How do you grip a protein surface where greasy side chains sit right beside charged ones? Leucine, valine and phenylalanine favor being buried, while arginine and glutamate need water or an opposite charge. A largely helical site on a Pseudomonas protein with a resolvase/invertase-type recombinase catalytic domain presents just this mixture.

The target: MTIFAYVRATATHPSGDAQRNEIAAAHRVERWFKDVELGESTSILELPGFSELFKLARKGDTVIVYANECLGSSVRAFLQALEALQKRGVQVMSVQGGDLSAFGRQVFRTLNSIARLRDTVRGAR

The starting design, a 94-residue minibinder: PSVEAAGQFVLDLARRRAERPGEPLSPAALRMRERLAGLPERAIVVFEEAERRAESPRVRRAIREFVFNEAGIAGRPEVKAYNVLRRFETRASQ

The two are predicted to dock like this:
């Protein structure tokens, strides 16, 4: 079991050093990976830091991030990143949010539920 | 009542409370609070309906206070997940 950390500096998050410090305070990280913010059209799987992490992570490994937004700038990107890691049996944890794999499932369920209710309000489309 | 009707009720209530803080809830408002508390996902859509039509940050704040905090559902998994969805949607939209 290897504990990885993934740091993604963005305009709205703490600097990469601040994220590293917070993660290191809570977890004994063995390998660190980092990316800088890119446009929303860039898949996280194509980013250099995450791509290298993804090549190394195996079933039973853990990936630590600072916050949900480090995995993506949209709900779609966030859920895709979690799904990719989950398919490899990799656990995903957040310093701020705990087990992101379970939380991602709740986000997906809630999105679907409110989408159906929203359609009822606006008429079937 | 329908989501649209509940949304209008909440909006009107929030307007009165933004102008007159501390006014006690009417019996109808207490019934609405109980109803929202029982149905978090419906309460979210009621919140959206009311918030979309609100004219000021003060009224929007009053809507949020009534629907989530006073109904006691701000800590529910559905509402926590909605807050994340909303943060992503707010960053990406417009």
């Amino acid at each position: 079991m290897t504990i990885f950390a993934y740091v993604r500096a963005t305009a709205t998050h703490p600097s990469g050093d601040a994220q590293r410090n917070e993660i290191a305070a809570a977890h004994r990280v063995e390998r660190w990976f980092k990316d800088v913010e890119l446009g929303e059209s860039t898949s996280i799987l194509e980013l250099p830091g995450f791509s290298e992490l993804f090549k190394l992570a195996r079933k039973g490994d853990t990936v630590i991030v600072y916050a949900n937004e480090c995995l993506g700038s949209s709900v779609r990107a966030f859920l895709q990143a979690l799904e990719a890691l989950q398919k490899r049996g990799v656990q995903v944890m957040s310093v701020q949010g705990g087990d992101l794999s379970a939380f991602g499932r709740q986000v997906f369920r809630t999105l679907n539920s409110i989408a159906r209710l929203r359609d009822t309000v606006r008429g079937a489309r | 009542p329908s989501v649209e009707a509940a949304g209008q009720f909440v909006l009107d209530l929030a307007r009165r409370r933004a102008e007159r803080p501390g006014e006690p809830l009417s019996p109808a408002a207490l019934r609405m609070r109980e109803r929202l508390a029982g149905l978090p996902e419906r309460a979210i859509v009621v919140f959206e309906e009311a918030e979309r039509r609100a004219e000021s940050p003060r009224v929007r704040r009053a809507i949020r206070e009534f629907v989530f905090n006073e109904a006691g559902i701000a800590g529910r998994p559905e509402v926590k997940a909605y807050n994340v969805l909303r943060r992503f949607e707010t960053r990406a939209s417009q």

The binder's helix 3 lies against target residues S113, I114, L117 and R118. Its helix 5 runs from the target's F103 and V107 to the region around E69 and V75, and helix 1 touches target V121.

All structures and outcomes here are computed, not measured. Every mutation is in the binder, and each mutant is compared with the reference, the best design up to that point.

Does R91G raise, lower or preserve predicted binding?

Result: It preserves it. The arginine in helix 5 only grazes target T12 and E69, and glycine makes no lasting contact, so there seems to be little to lose. The reference keeps R91.

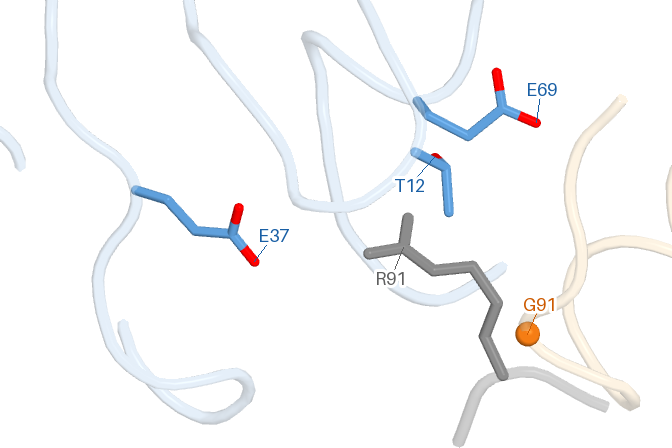
R91G near target T12, E37 and E69, with the old side chain gray, the new one orange and target residues blue. In every panel, a dashed line is a polar contact in that particular model; the text follows the consensus of the predictions, so the two can differ.

Do E4S, L85A and R87K together push predicted affinity up or down?

Result: Up. In helix 1, S4 gives up the contact with target V121. In helix 5, the small A85 keeps target L111 but no longer reaches V75 or V107, while K87 preserves the salt bridge to E69. Binder E41 also picks up target I114. These contacts don't readily explain the gain, and no single mutation can take credit. All three enter the reference.

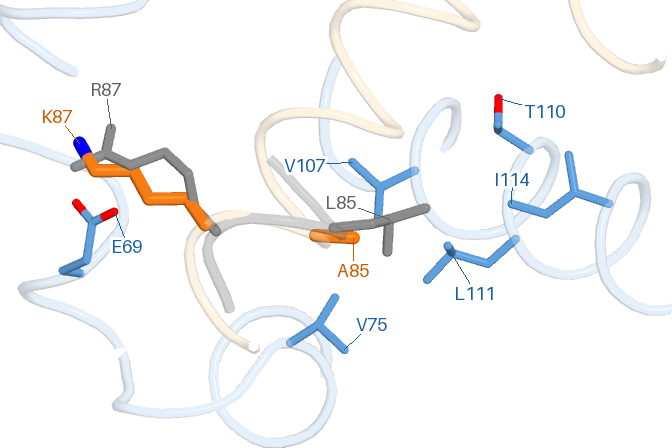
L85A and R87K with target E69, V75, V107 and L111.

What's the likely effect of A81F?

Result: Likely a loss in binding. This helix 5 alanine nestles against target Q106, V107 and T110. Phenylalanine keeps those and adds F103, but the surroundings shift: some contacts form, while binder V45 loses target I114 and binder P77 loses Q106. The ring may be too bulky for so close a fit.

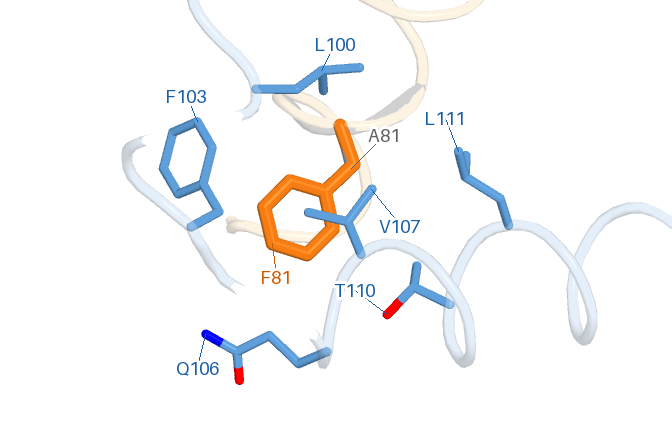
A81F with target F103, Q106, V107 and T110, the old binder overlaid on the new pose.

True or false: E78K would outperform the reference in predicted binding?

Result: False, it would fall far behind. E78, in helix 5, merely brushes target Q106 and T110, yet the lysine mutant has no reliable docked position. Such light contacts don't explain this, though added positive charge may be unwelcome near an arginine-rich target helix.

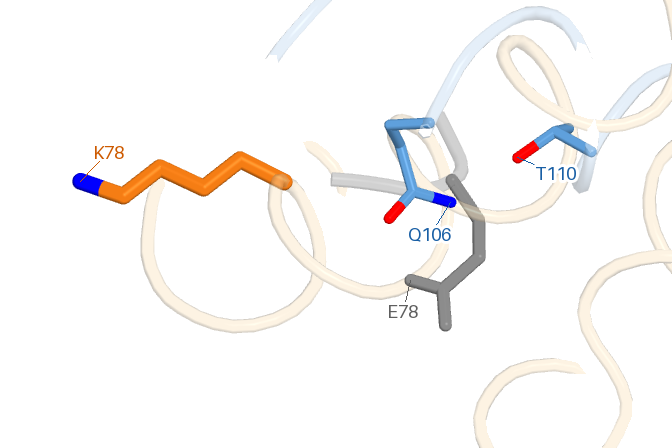
E78K with target Q106 and T110, overlaid on the reference pose.

Do V45A, E49W and P77R make the binder less effective in the prediction?

Result: Yes, much less, and the complex becomes uncertain. In helix 3, V45 rests on target I114, L117 and R118, and E49 pairs with R122. In helix 5, P77 touches Q106. The mutant shrinks a hydrophobic contact, removes a charge partner and adds a positive charge, and any of these could be responsible.

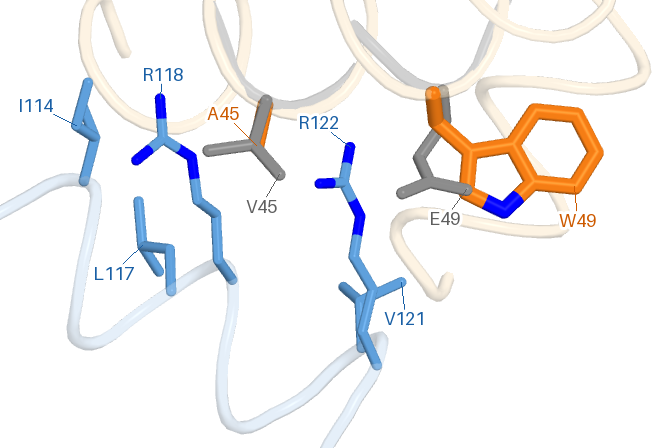
V45A and E49W with target I114, L117, R118 and R122, overlaid on the reference pose.

Compared with the reference, does A85I improve predicted binding?

Result: Yes, it improves. Alanine reaches only target L111, whereas isoleucine also meets V107 and T110, plausibly filling a mostly nonpolar hollow. Binder E41 loses target I114, but binder E89 forms a salt bridge with target R118. I85 joins the reference.

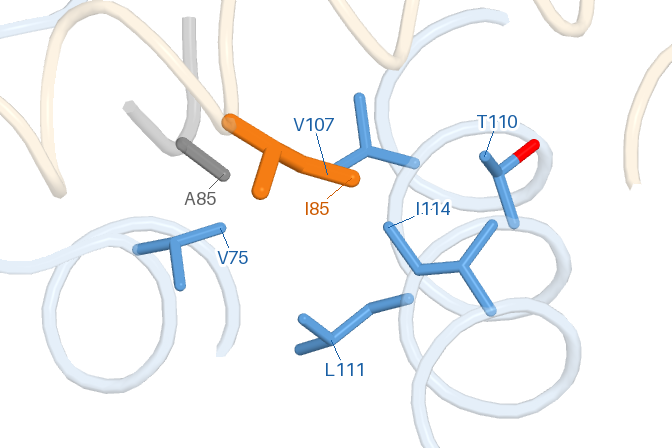
A85I with target V75, V107, T110, L111 and I114.

Is E89Y expected to raise, lower or preserve binding?

Result: It lowers it sharply, leaving no trustworthy pose. Tyrosine is bulky and neutral, so it cannot reproduce the salt bridge from this helix 5 glutamate to target R118.

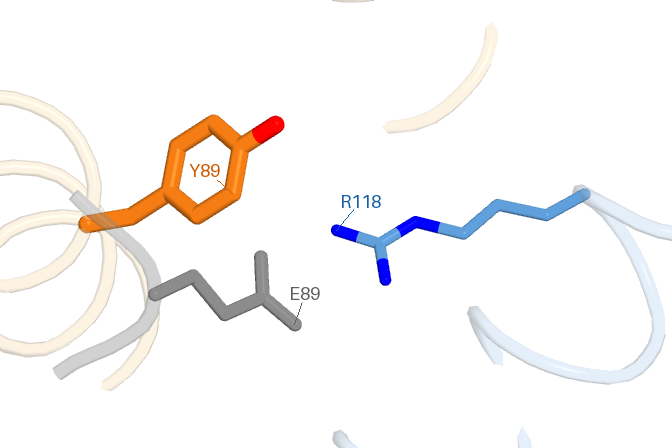
E89Y with target R118, overlaid on the reference pose.

Does E89D move predicted affinity up or down?

Result: Far down. Aspartate keeps the charge but is one carbon shorter, and it holds no stable contact with the target. Nearby, binder I85 trades target T110 for V75. The bridge to R118 appears to need reach as well as charge.

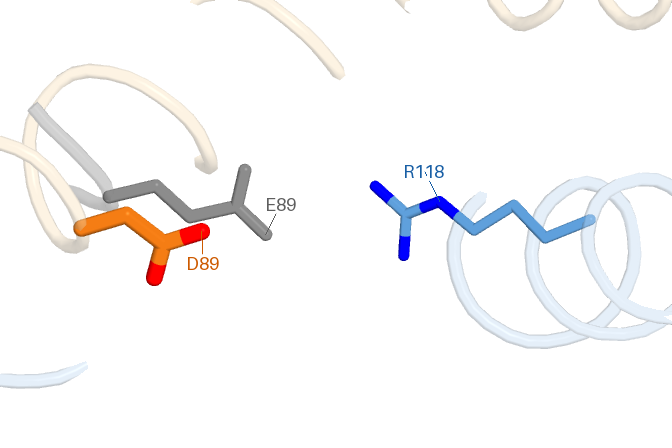
E89D with target R118.

What is F88L likely to do?

Result: Likely a large loss in binding. The helix 5 phenylalanine spreads across target N68, E69, S73, S74, V75 and F78, while leucine retains only S74 and V75. Being hydrophobic is apparently not enough, as this pocket seems to suit a broad, flat ring.

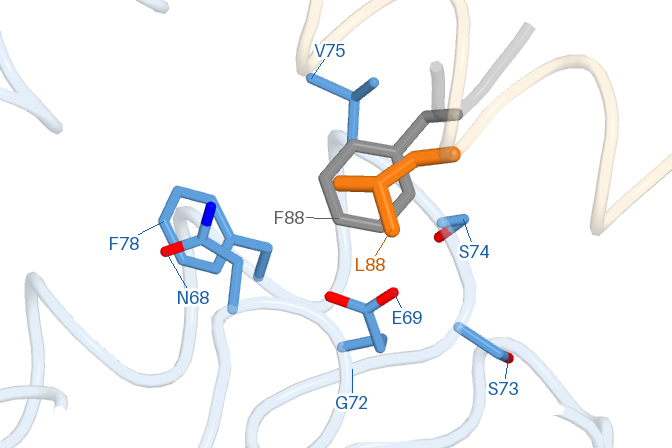
F88L with target N68, E69, S73, S74, V75 and F78.

True or false: a mutant with I44L, V45M and E89Q would be predicted to beat the reference?

Result: False, it would do far worse, with no dependable placement. The helix 3 mutations reshape the side chains covering target I114 and L117, and glutamine removes the charge facing R118. The other mutants at 89 make that a suspect, but the effects can't be separated.

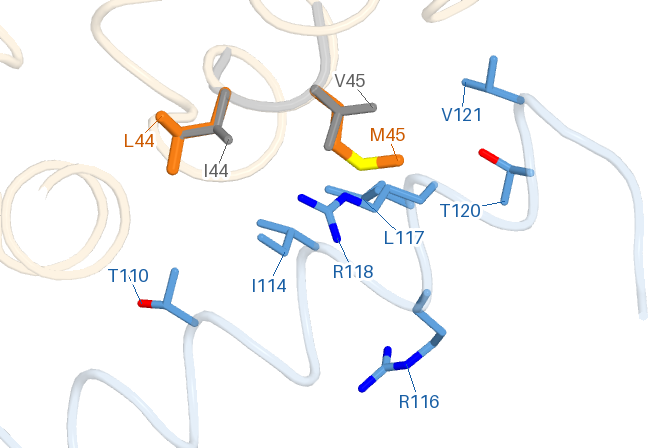
I44L and V45M with target I114, L117 and R118, overlaid on the reference pose.

Is the binder expected to be less effective with E48Y, K80R and Y82F?

Result: Yes, far less. In helix 3, Y48 lies against target I114 and R118 in place of a salt bridge to R118. In helix 5, R80 sits more firmly on target F103, while F82 loosens on I114. Binder E49 loses target V121, and binder E89 loses its own bridge to R118. Stripping that arginine of its acidic partners is a plausible cause, though not an isolated one.

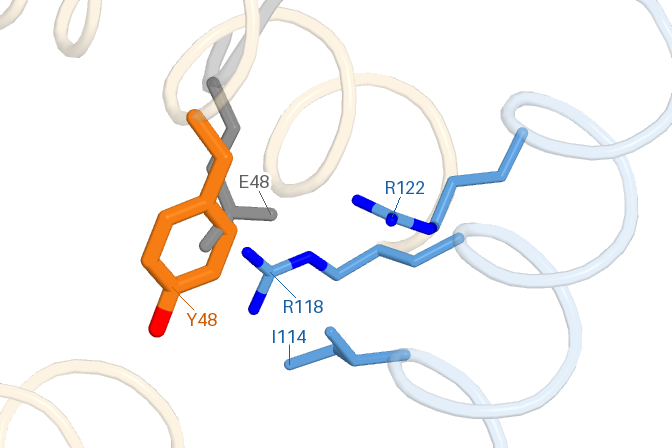
E48Y with target I114, R118 and R122.

Next to the reference, do E49A, F88N and E89L improve predicted binding?

Result: No, it declines steeply, and no convincing complex emerges. Alanine trims a side chain that now touches target V121, asparagine replaces the ring in the pocket by V75, and leucine cannot pair with R118. Positions 88 and 89 have each proved sensitive alone, so this says little about 49.

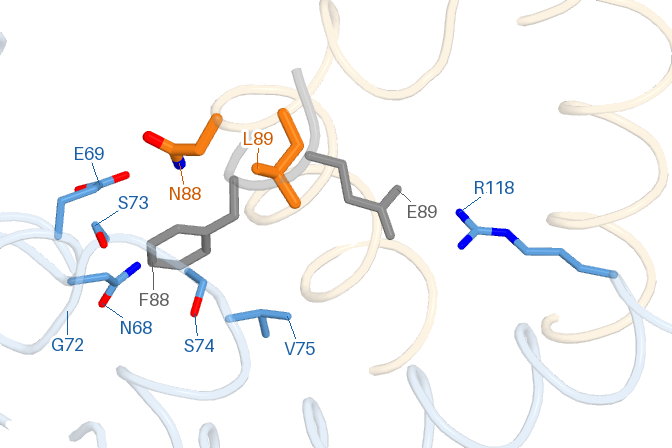
F88N and E89L with target E69, V75 and R118, overlaid on the reference pose.

Do I44Y, V45D and P77Y raise, lower or preserve predicted binding?

Result: They lower it greatly, and the binder's position is unresolved. Tyrosines replace compact residues facing target I114 and Q106, while aspartate puts a charge where valine met I114 and L117. Crowding and a buried charge could both contribute.

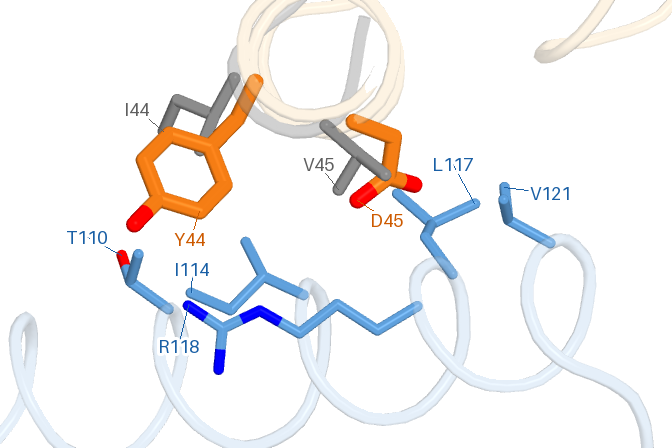
I44Y and V45D with target I114, L117 and R118, overlaid on the reference pose.

Does I44Y alone send predicted affinity up or down?

Result: Far down, again without a reliable pose. This mutation is therefore enough for a large loss. Isoleucine sits against target I114, and a longer, rigid ring probably doesn't fit there.

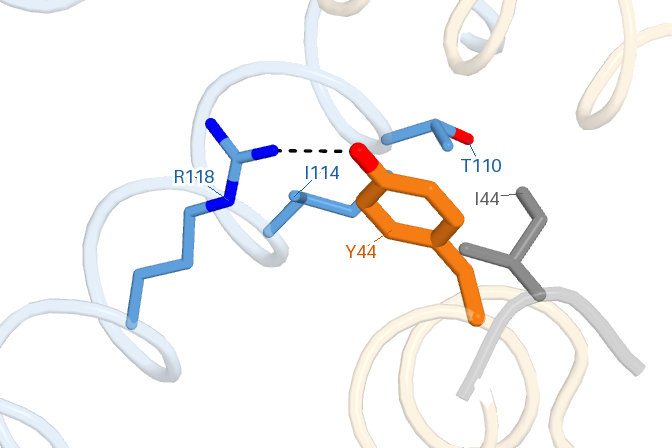
I44Y with target T110, I114 and R118, overlaid on the reference pose.

What's the likely outcome of I85M?

Result: Likely a large loss in binding. Methionine keeps target V107, T110 and L111 and even adds V75, but the bridge from binder E89 to target R118 disappears. The longer, flexible chain may seat helix 5 differently, at a cost the extra contact doesn't repay.

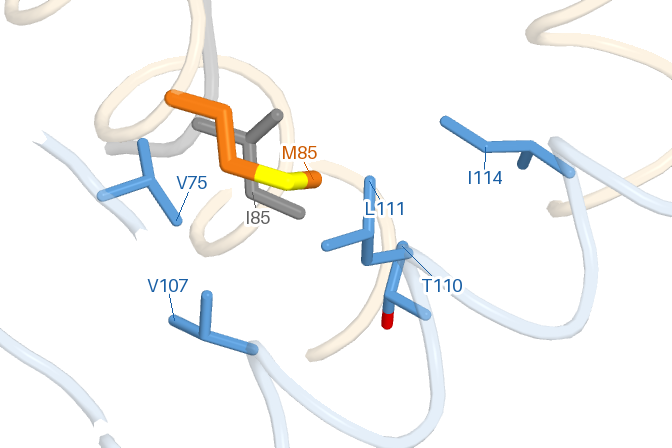
I85M with target V75, V107, T110 and L111.

True or false: K80Y would surpass the reference in predicted binding?

Result: False, the two would roughly tie. Lysine and tyrosine both just skim target F103, suggesting that this helix 5 position lies at the rim of the interface. The reference keeps K80.

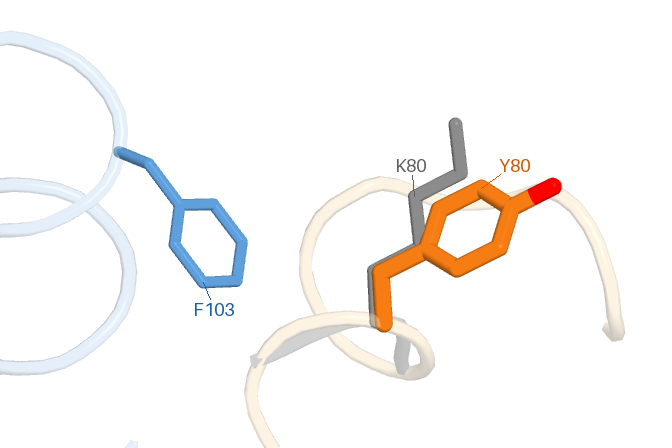
K80Y with target F103.

Do E41N, A81P and F88K leave the binder less effective in the prediction?

Result: Yes, by a wide margin, with no settled pose. Asparagine shortens the helix 3 residue that hydrogen-bonds to target S113. Proline may distort helix 5 where it meets Q106, V107 and T110, and lysine swaps the ring by V75 and F78 for a charge. Their separate costs are unknown.

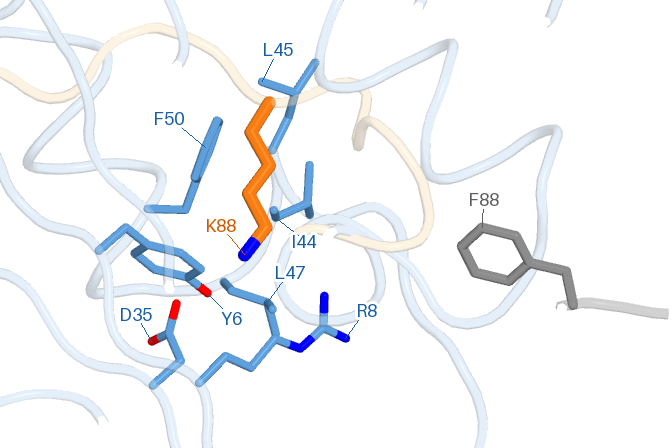
F88K overlaid on the reference pose, with target Y6, R8, D35, I44, L45, L47 and F50.

The best design overall is the reference established by A85I, which differs from the start by E4S, L85I and R87K. Its predicted binding is far better than the starting design's, and its interface is modelled with confidence.

The final sequence: PSVSAAGQFVLDLARRRAERPGEPLSPAALRMRERLAGLPERAIVVFEEAERRAESPRVRRAIREFVFNEAGIAGRPEVKAYNVIRKFETRASQ

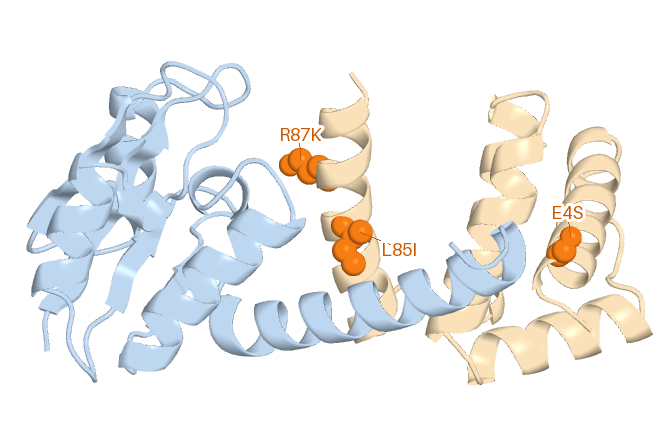
The final complex, with the target pale blue, the binder pale orange and the side chains that differ from the start as orange spheres.

So what does this target want? The predictions favor closely fitted hydrophobic side chains flanked by charge pairs. On binder helix 5, that means a small alanine at 81 against target Q106, V107 and T110, isoleucine at 85 against V107, T110 and L111, and phenylalanine at 88 in the pocket by V75 and F78. On helix 3, compact I44 and V45 cover the patch around target I114, although V45 was never changed alone.

Around this core, the favored design offers target R118 glutamates at 48 and 89, with the clearest evidence for 89. Binder K87 and R91 pair with target E69, and binder E41 hydrogen-bonds to S113. Position 80 tolerates tyrosine, and 91 tolerated glycine in the starting design.

The predictions argue against bulky rings at 44 and 81, lysine at 78, methionine at 85, giving up the ring at 88, and shortening or neutralizing the acid at 89. Touching more of the target is no guarantee of better predicted binding, especially when a salt bridge to R118 is lost along the way.